# Antibody recognition of the UPF0201 protein DPC56_05035

The target is the UPF0201 protein DPC56_05035 from Methanobacteriales: MECEVKIKTRINATENPRKVLESVLNIFPKIEIKETDNLIQGGGGIEVLEELRESLEERRIRSTARKILYENRIGLKTTFYLNKQAAFIGKVNILEEEISPLGDIKVELISENLKEVIDWLAPKIEDEPQSN

The starting binder is an antibody Fv with a heavy and a light chain: VH: QVQLQESGPGLVKPSQTLSLTCSFSGFSLNSIFNEVGWIRQPSGKGLEWLAHIQYQNIQYYNPSLKSRLTISKDTSKNQVSLKITSVTAADTAVYFCARQYLVPIGIESWGQGTLVTVSS VL: DIQMTQSTSSLSASVGDRVTITCRASQSSKHFNNWYQQKPGKAVKLLIYWVYRLQSGVPSRFSGSGSGTDYTLTISSLQQEDFATYFCQQTIDDLYTFGQGTKLEIK

Co-folded model of the target and the binder:
């Protein structure tokens, strides 16, 4: 299952760049990082999502993530955001848009099989079939 | 393309202040990704990080030596300076200037080092 | 204060051997454990950053691993040019700490 993962987050003048990088690595430890002026950018294949997928096993967070991933689809791409402060302490706080004054971690998923990627990353929580 | 060169007195008497200057090229301290710092190595011993400084003049010091260290920069000259007060024979070492970079986080580029001997 | 311990100060090995050098930290940095190589008369060289990532230009026989407070540098098939002193290093809160070094010598 192929997926291109791209991330981007700003490093503002009032932020410690090491802590911003640590926020990204806490959620995406396998990501390949490259930097540009005042930005951390990174990417990789589906393997970069494995740790995020584990964090999304919590039922409440997974349902929110699934909704955002499906609603933000445009063609072969979907987009979500992670709160930087939460990511610094290793917590996933997923957002449908960038809202923090210092910016958030933008994540783009690009795949010809995007539905399969979303279903793998944030499986639907389904009730068991009812008898009677 | 990144180059760093240390300049120092070679010989310093005990109790005096050791002053070192690092001149560098190929990068600027005006970028938040570049930091310049100092590492020393006494003969036959390991590496000891001393200090580094970033573009916002934020300074970080080895806690065991902090009371004796002062790091500063002159951005217009692409220079970083280190002072060590009240030197003793234990401060005899090769002193390296180095570029510390955010990505990868590590000490990526080192000068060739300058020997400083503390002796009467 | 962070302390880094390389319990082995000297290691003897032959060309072709698999060599492992260990490093223990008093405190975990999570991501920012690095390895350096130093040879006499040569610049200190960054080999491994962020625990396991290989610096550009470093041969693939070098690898890093670890978690928590325990970290290793592995050379899968030792070459003549790999005889050197190896230092681990961590960064926590913008403070840098080196291990004492492990000298790798010809057996």
């Amino acid at each position: 299952m192929e997926c291109e993962v791209k991330i981007k987050t700003r490093i503002n003048a009032t932020e410690n760049p090491r802590k911003v990088l640590e926020s990204v690595l806490n959620i995406f430890p396998k990501i390949e990082i490259k930097e540009t002026d005042n930005l951390i950018q990174g990417g990789g294949g589906i393997e970069v999502l494995e740790e995020l997928r584990e964090s999304l096993e919590e039922r409440r967070i997974r349902s929110t993530a699934r909704k955002i991933l499906y609603e933000n689809r445009i063609g072969l791409k979907t987009t979500f955001y992670l709160n930087k402060q939460a990511a610094f302490i290793g917590k996933v706080n997923i957002l449908e848009e960038e809202i923090s004054p210092l910016g958030d971690i933008k994540v783009e998923l690009i795949s010809e099989n995007l539905k399969e990627v979303i279903d793998w990353l944030a499986p639907k929580i389904e009730d068991e079939p009812q008898s009677n | 393309q990144v180059q760093l060169q240390e300049s120092g007195p070679g010989l310093v008497k005990p109790s005096q202040t050791l002053s070192l200057t690092c001149s560098f090229s190929g990068f600027s301290l005006n970028s938040i990704f570049n930091e310049v710092g100092w590492i020393r190595q006494p003969s036959g011993k390991g590496l000891e990080w001393l200090a580094h400084i970033q573009y916002q003049n934020i300074q970080y010091y080895n806690p065991s030596l902090k009371s004796r260290l002062t790091i500063s920069k002159d951005t217009s000259k692409n220079q970083v300076s280190l002072k060590i007060t009240s030197v003793t024979a234990a401060d005899t070492a090769v002193y390296f200037c180095a570029r510390q970079y955010l990505v990868p986080i590590g000490i990526e580029s080192w000068g060739q080092g300058t020997l400083v001997t503390v002796s009467s | 204060d962070i302390q880094m311990t390389q319990s082995t100060s000297s290691l003897s090995a032959s060309v072709g051997d698999r060599v492992t050098i260990t490093c223990r930290a008093s405190q975990s940095s999570k991501h920012f454990n690095n390895w350096y190589q130093q040879k006499p008369g040569k610049a200190v060289k960054l080999l491994i950053y962020w625990v396991y990532r290989l610096q550009s230009g470093v041969p693939s026989r070098f690898s890093g691993s670890g978690s928590g407070t325990d970290y290793t540098l592995t050379i899968s098939s030792l070459q003549q040019e790999d005889f050197a002193t190896y230092f681990c290093q961590q960064t926590i809160d913008d403070l840098y700490t080196f291990g004492q070094g492990t000298k790798l010598e010809i057996k």

The site on the target spans a helix bearing Pro17, Arg18, Leu21, Glu22 and Leu25, strands bearing Ile33, Glu35, Thr36 and Ile40, and neighboring loops. Numbering runs sequentially along each chain. All structures and binding effects described here are predicted by computation rather than measured in a laboratory. Each variant is built on the running best, initially the starting binder, and compared with it.

1. Heavy Ile107→Met changes a CDR-H3 residue that has no persistent contact with the target. Computed binding goes up, and the variant becomes the running best. The methionine makes no lasting contact either, but light Asp94 now lies against target Arg18, while light Phe32 loses target Leu21. The benefit is probably indirect, perhaps a small adjustment in how the loop sits.

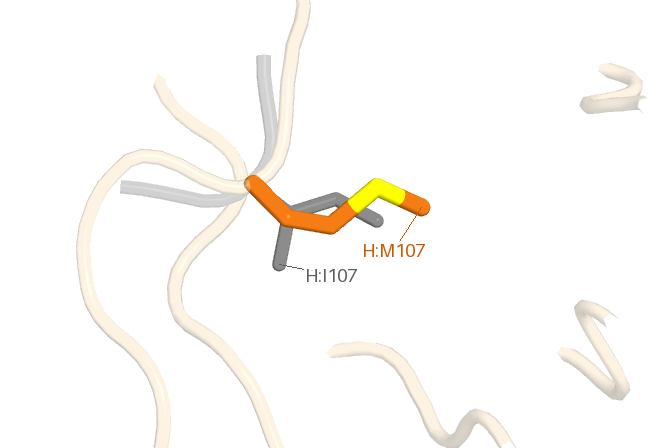
Heavy Ile107→Met is shown with the old side chain in gray and the new in orange; target residues, blue in close-ups, are too distant to appear here. Each close-up shows one of several predicted models, with close polar atoms joined by dashes; the discussion ignores those that don't recur across predictions.

2. Heavy Glu35→Gly/Ile105→Val replaces a CDR-H1 glutamate that forms a salt bridge with target Arg18 and a CDR-H3 isoleucine that rests against target Arg18 and Leu21. The modelled interaction gets stronger, and both mutations are carried forward. The glycine has no steady contact, and the valine keeps only Arg18. That arginine gains light Phe32 as a neighbor, but loses its contacts with light Tyr96 and its packing with light Asp94. Smaller side chains may relieve crowding enough to outweigh the lost salt bridge, though neither mutation can be credited separately.

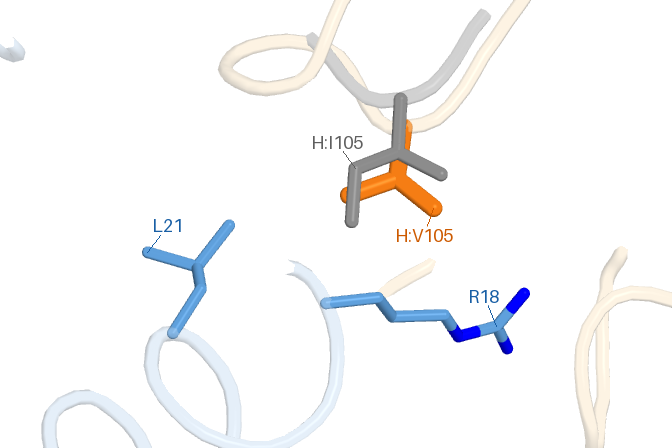
Heavy Ile105→Val is shown beside target Arg18 and Leu21.

3. Heavy Leu102→Thr is combined with light Phe32→Tyr/Ile92→Pro. The CDR-H3 leucine covers target Pro17, Arg18, Leu21 and Ile40, the CDR-L1 phenylalanine meets Arg18, Glu22 and Leu25, and the CDR-L3 isoleucine grazes Arg18. The variant is far inferior by the score and is dropped. The threonine only skims the helix, the tyrosine holds just Glu22, to which it hydrogen-bonds, and the proline remains marginal. Light Trp50 also loses target Ile33, although heavy Val103 reaches Leu21. Reduced nonpolar coverage of the helix is a likely cause.

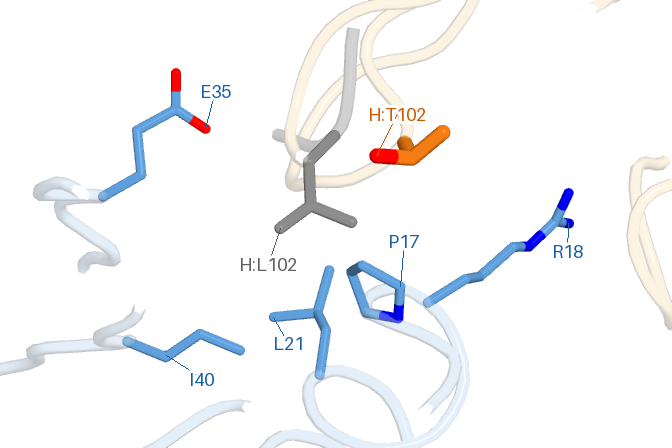
Heavy Leu102→Thr is shown among target Pro17, Arg18, Leu21, Glu35 and Ile40.

4. Heavy Ser31→Asn/Leu102→Ile comes with light Val51→Ile. Of the old residues, only the leucine steadily touches the target, at Pro17, Arg18, Leu21 and Ile40. The combination is predicted to strengthen binding and becomes the running best. Heavy Ile102 keeps the helix contacts and exchanges target Ile40 for Glu35, while heavy Ile32 trades target Asn38 for Pro17. The other new residues, in CDR-H1 and CDR-L2, make no stable contact. Isoleucine may fit better by branching nearer the backbone while staying nonpolar, but indirect help from the other mutations cannot be excluded.

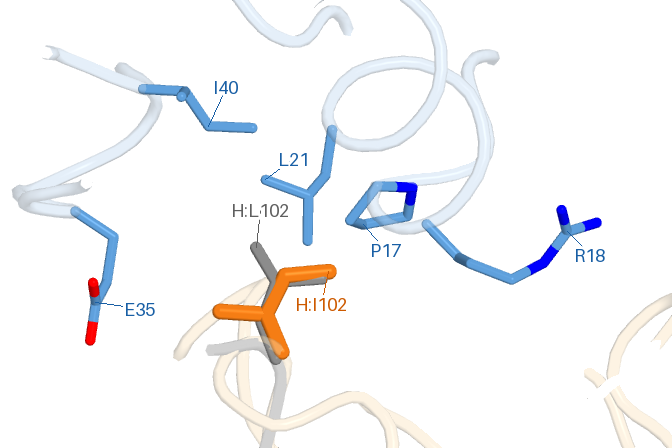
Heavy Leu102→Ile is shown among target Pro17, Arg18, Leu21, Glu35 and Ile40.

5. Heavy Gln56→Ala/Val103→Leu/Gly106→Ala alters two loops. The CDR-H2 glutamine hydrogen-bonds to the backbone of target Ala13 and Glu15; in CDR-H3, the valine lies against target Ile33 and the glycine has no regular partner. Computed binding goes down, so the running best stands. The glutamine's bonds disappear, the leucine still meets Ile33, and neither alanine engages the target. Heavy Phe33 loses target Thr36, and heavy Ile102 loses target Leu21. Added bulk in CDR-H3 may disturb nearby packing, although this variant alone cannot apportion the loss.

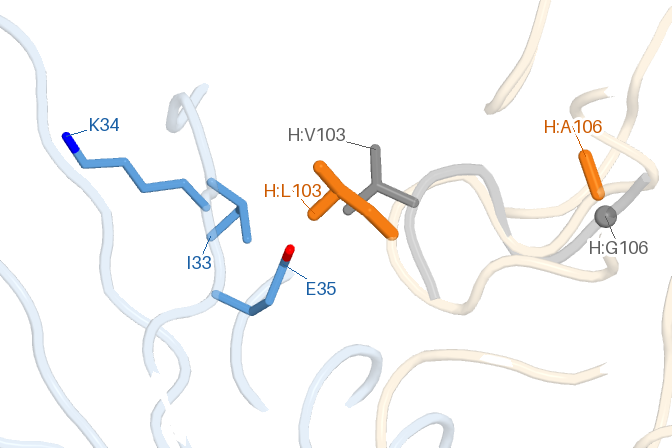
Heavy Val103→Leu/Gly106→Ala is shown near target Ile33, Lys34 and Glu35.

6. Heavy Val105→Tyr accompanies light Ser29→Arg/Phe32→His. The valine touches target Arg18, the phenylalanine spans target Arg18, Leu21, Glu22 and Leu25, and the CDR-L1 serine has no lasting contact. These mutations are computed to be highly unfavorable and are discarded. The antibody can no longer be placed reliably on the target, so there are no new contacts to interpret. Crowding by the tyrosine and poorer packing by the more polar histidine are plausible, but remain conjecture.

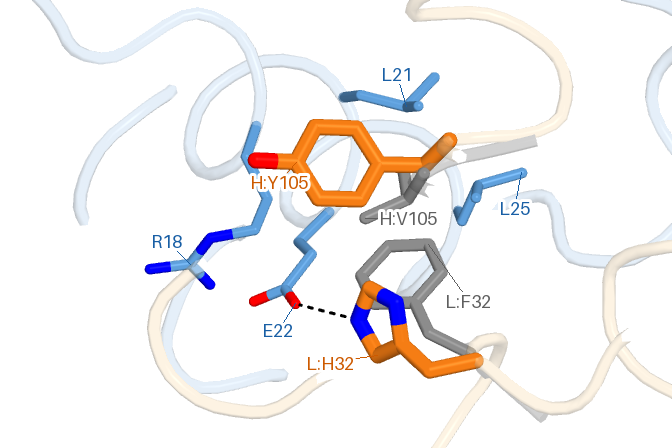
Light Phe32→His and heavy Val105→Tyr are shown with target Arg18, Leu21, Glu22 and Leu25.

7. Heavy Gly35→Ala adds a methyl group to a CDR-H1 position with no steady target contact. The modelled interaction gets weaker, and glycine stays. Alanine likewise stands apart from the target. Light Thr91 gains hydrogen bonds to target Arg18 and heavy Ile32 reaches target Asn38, while heavy Gln56 loses its bond to target Glu15. These mixed changes do not explain the result. Limited room at heavy position 35 would fit both this outcome and the earlier gain when glutamate was among the residues replaced.

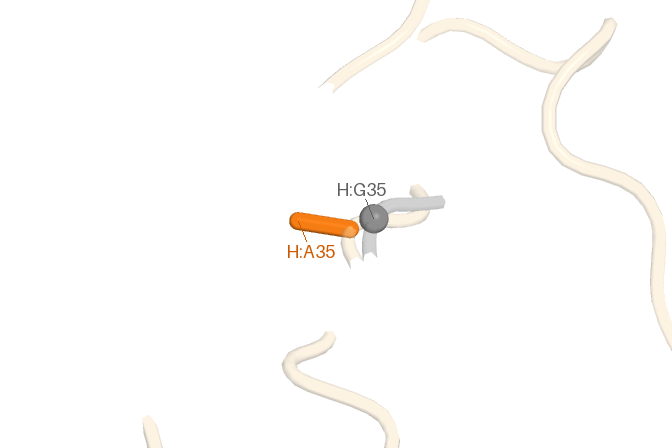
Heavy Gly35→Ala is shown with no target residue near enough to draw.

8. Heavy Gln56→Ala, now alone, removes the amide that bonds to the backbone of target Ala13 and Glu15. Computed binding is essentially unchanged, and the running best keeps glutamine. Alanine supplies no replacement contact. The bonds may be worth little because water can satisfy the same groups. By inference, the decline in variant 5 owes more to one or both of its CDR-H3 mutations.

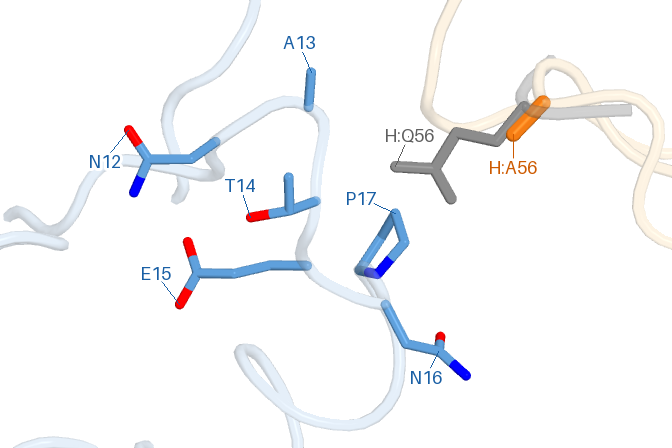
Heavy Gln56→Ala is shown beside the target segment from Asn12 to Pro17.

9. Heavy Gln56→Ala is paired with light Thr91→Val. The glutamine makes the same backbone bonds, while the CDR-L3 threonine has no consistent target partner. The variant is about level by the score and is not adopted. The alanine just brushes target Ala13, and the valine forms no steady contact. Exchanging the threonine's hydroxyl for a methyl seems to matter little, probably because size is preserved at a position that does not grip the target.

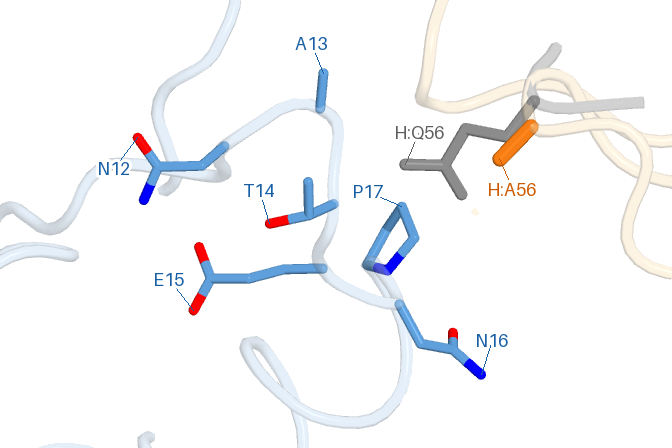
Heavy Gln56→Ala is shown with target Ala13, Glu15 and their neighbors.

10. Light Asp93→Asn removes the charge from a CDR-L3 residue that, in the running best, only grazes target Arg18. The mutation is computed to be roughly neutral, and aspartate is retained. Asparagine makes the same glancing contact. A charge so loosely engaged probably adds little, especially as light Asp94 already forms a salt bridge with that arginine.

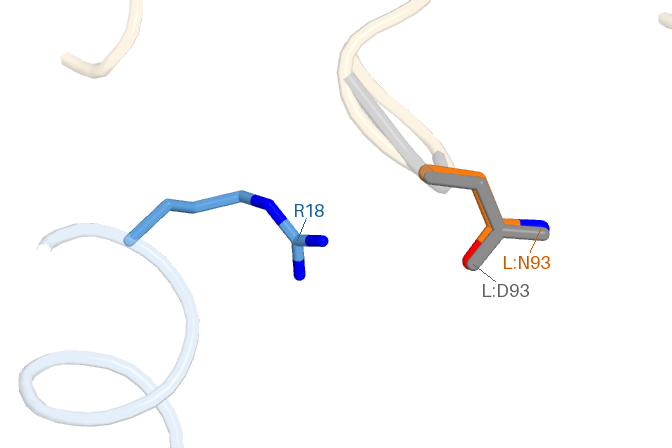
Light Asp93→Asn is shown next to target Arg18.

11. Light Phe32→Tyr, by itself, adds a hydroxyl to the ring lying across target Arg18, Leu21, Glu22 and Leu25. It is predicted to weaken binding and is not kept. Tyrosine retains Arg18 and Leu25 and hydrogen-bonds to the Glu22 backbone, but gives up packing against Leu21 and Glu22. The new bond apparently fails to repay the loss of close fit. This mutation may therefore account for part of the larger decline in variant 3.

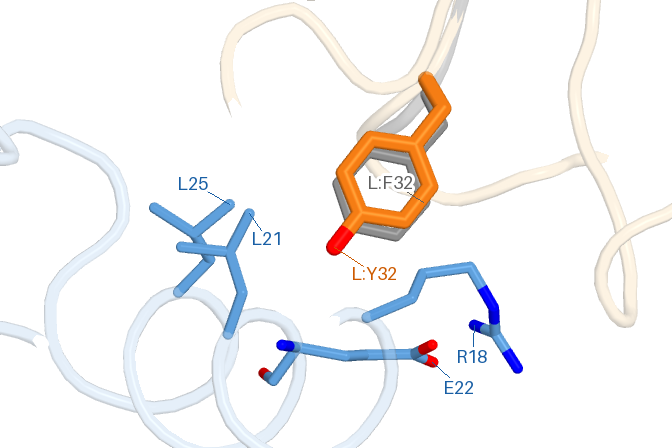
Light Phe32→Tyr is shown against target Arg18, Leu21, Glu22 and Leu25.

12. Heavy Phe33→Thr/Val105→Asp replaces a CDR-H1 ring seated among target Ile11, Glu35, Thr36 and Ile40, together with the valine beside target Arg18. Computed binding goes down sharply, leaving the running best in place. The threonine keeps only Thr36, bonding to its backbone, and the aspartate forms a salt bridge with Arg18. Light Lys30 also pairs with target Glu22, but heavy Tyr101 loses its hydrogen bond and packing with target Glu35. The new polar contacts, which carry a cost in shedding water, probably cannot replace the lost hydrophobic packing. Each mutation's share is unresolved.

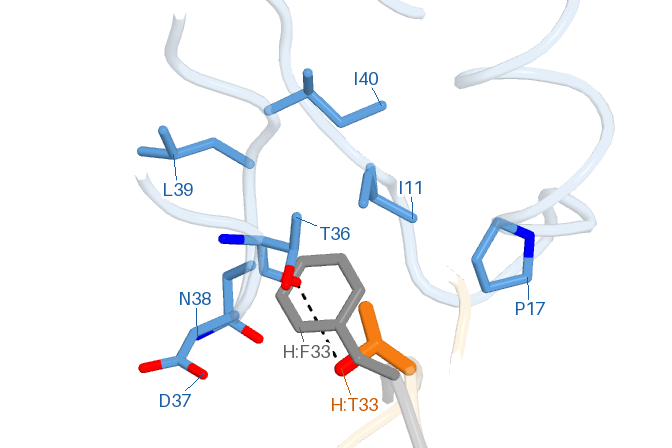
Heavy Phe33→Thr is shown with target Ile11, Pro17 and the stretch from Thr36 to Ile40.

13. Heavy Tyr60→Asn shortens a CDR-H2 residue that scarcely reaches target Asn16. The modelled interaction stays about the same, and tyrosine remains. The asparagine has no persistent contact, while heavy Ile58 comes to rest against Asn16. This ring appears dispensable, presumably because it lies at the rim of the interface.

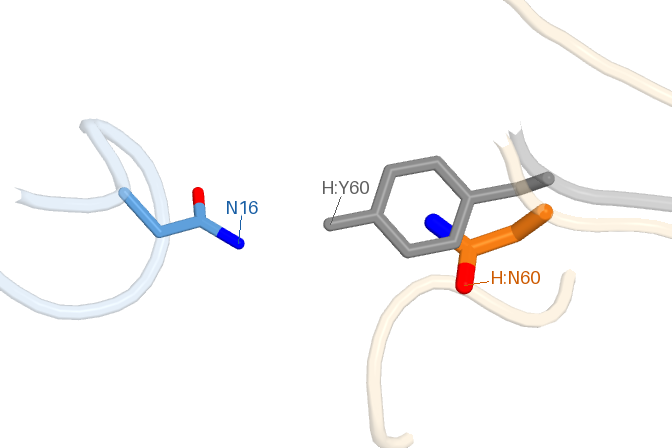
Heavy Tyr60→Asn is shown near target Asn16.

14. Heavy Phe33→Pro joins light Phe32→Tyr/Arg53→His. The heavy phenylalanine contacts target Ile11, Glu35, Thr36 and Ile40, the light one covers the helix, and the CDR-L2 arginine hydrogen-bonds to the backbone of target Pro29 and Ile31. By the score the variant is greatly inferior, and it is set aside. The antibody shifts on the target, leaving the proline and tyrosine with only faint contacts, and heavy Ile32 loses target Ile11 and Pro17. The histidine keeps the Ile31 bond and lies along target Lys30 to Glu32. Altering both phenylalanines likely unseats the interface, though the histidine may contribute.

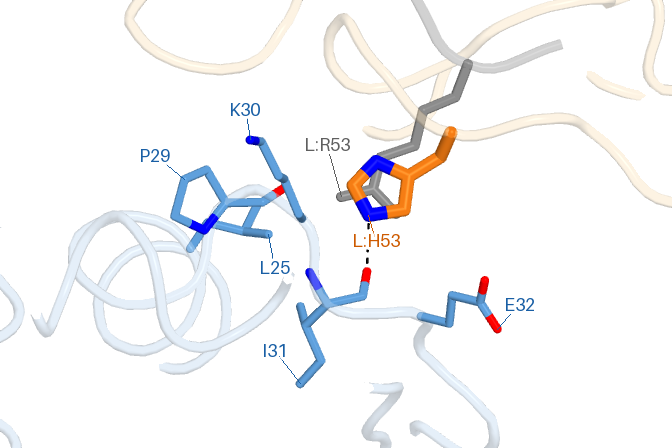
Light Arg53→His is shown with target Leu25 and the stretch from Pro29 to Glu32.

The overall best is variant 4, which carries heavy Ser31→Asn/Glu35→Gly/Leu102→Ile/Ile105→Val/Ile107→Met and light Val51→Ile. Its computed binding is far stronger than that of the starting binder, and its interface is predicted with confidence.

Its sequence is: VH: QVQLQESGPGLVKPSQTLSLTCSFSGFSLNNIFNGVGWIRQPSGKGLEWLAHIQYQNIQYYNPSLKSRLTISKDTSKNQVSLKITSVTAADTAVYFCARQYIVPVGMESWGQGTLVTVSS VL: DIQMTQSTSSLSASVGDRVTITCRASQSSKHFNNWYQQKPGKAVKLLIYWIYRLQSGVPSRFSGSGSGTDYTLTISSLQQEDFATYFCQQTIDDLYTFGQGTKLEIK

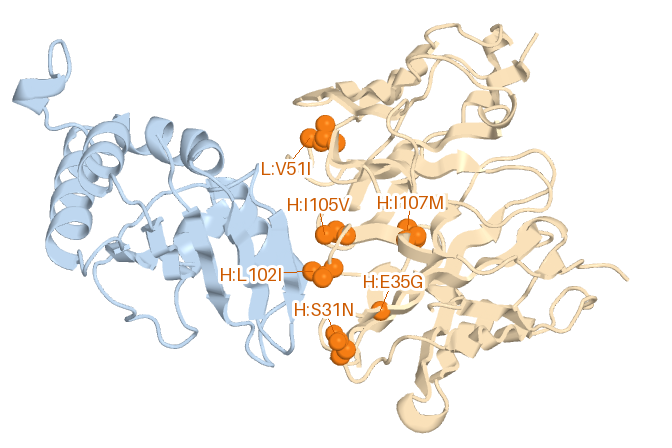
The whole final complex shows the target in pale blue and the binder in pale orange, with side chains that differ from the start as orange spheres.

Against this target, the predictions favor closely fitted nonpolar side chains over the helix and adjacent strands: phenylalanine at light 32 and heavy 33, an aliphatic residue such as isoleucine at heavy 102, and compact valines at heavy 103 and 105. Glycine is preferred at heavy 35. Of these preferences, only those at light 32 and heavy 35 rest on single mutations; the rest are inferred from combinations. Light Trp50 adds packing, while heavy Tyr101 and light His31, Tyr52, Arg53 and Asp94 supply polar contacts, although none of these is varied alone.

The predictions tolerate the substitutions tried at heavy 56 and 60 and light 91 and 93. They disfavor designs that add bulk at heavy 35 or around heavy 103 to 106, or that make the central packing residues polar, even when a new hydrogen bond or salt bridge results.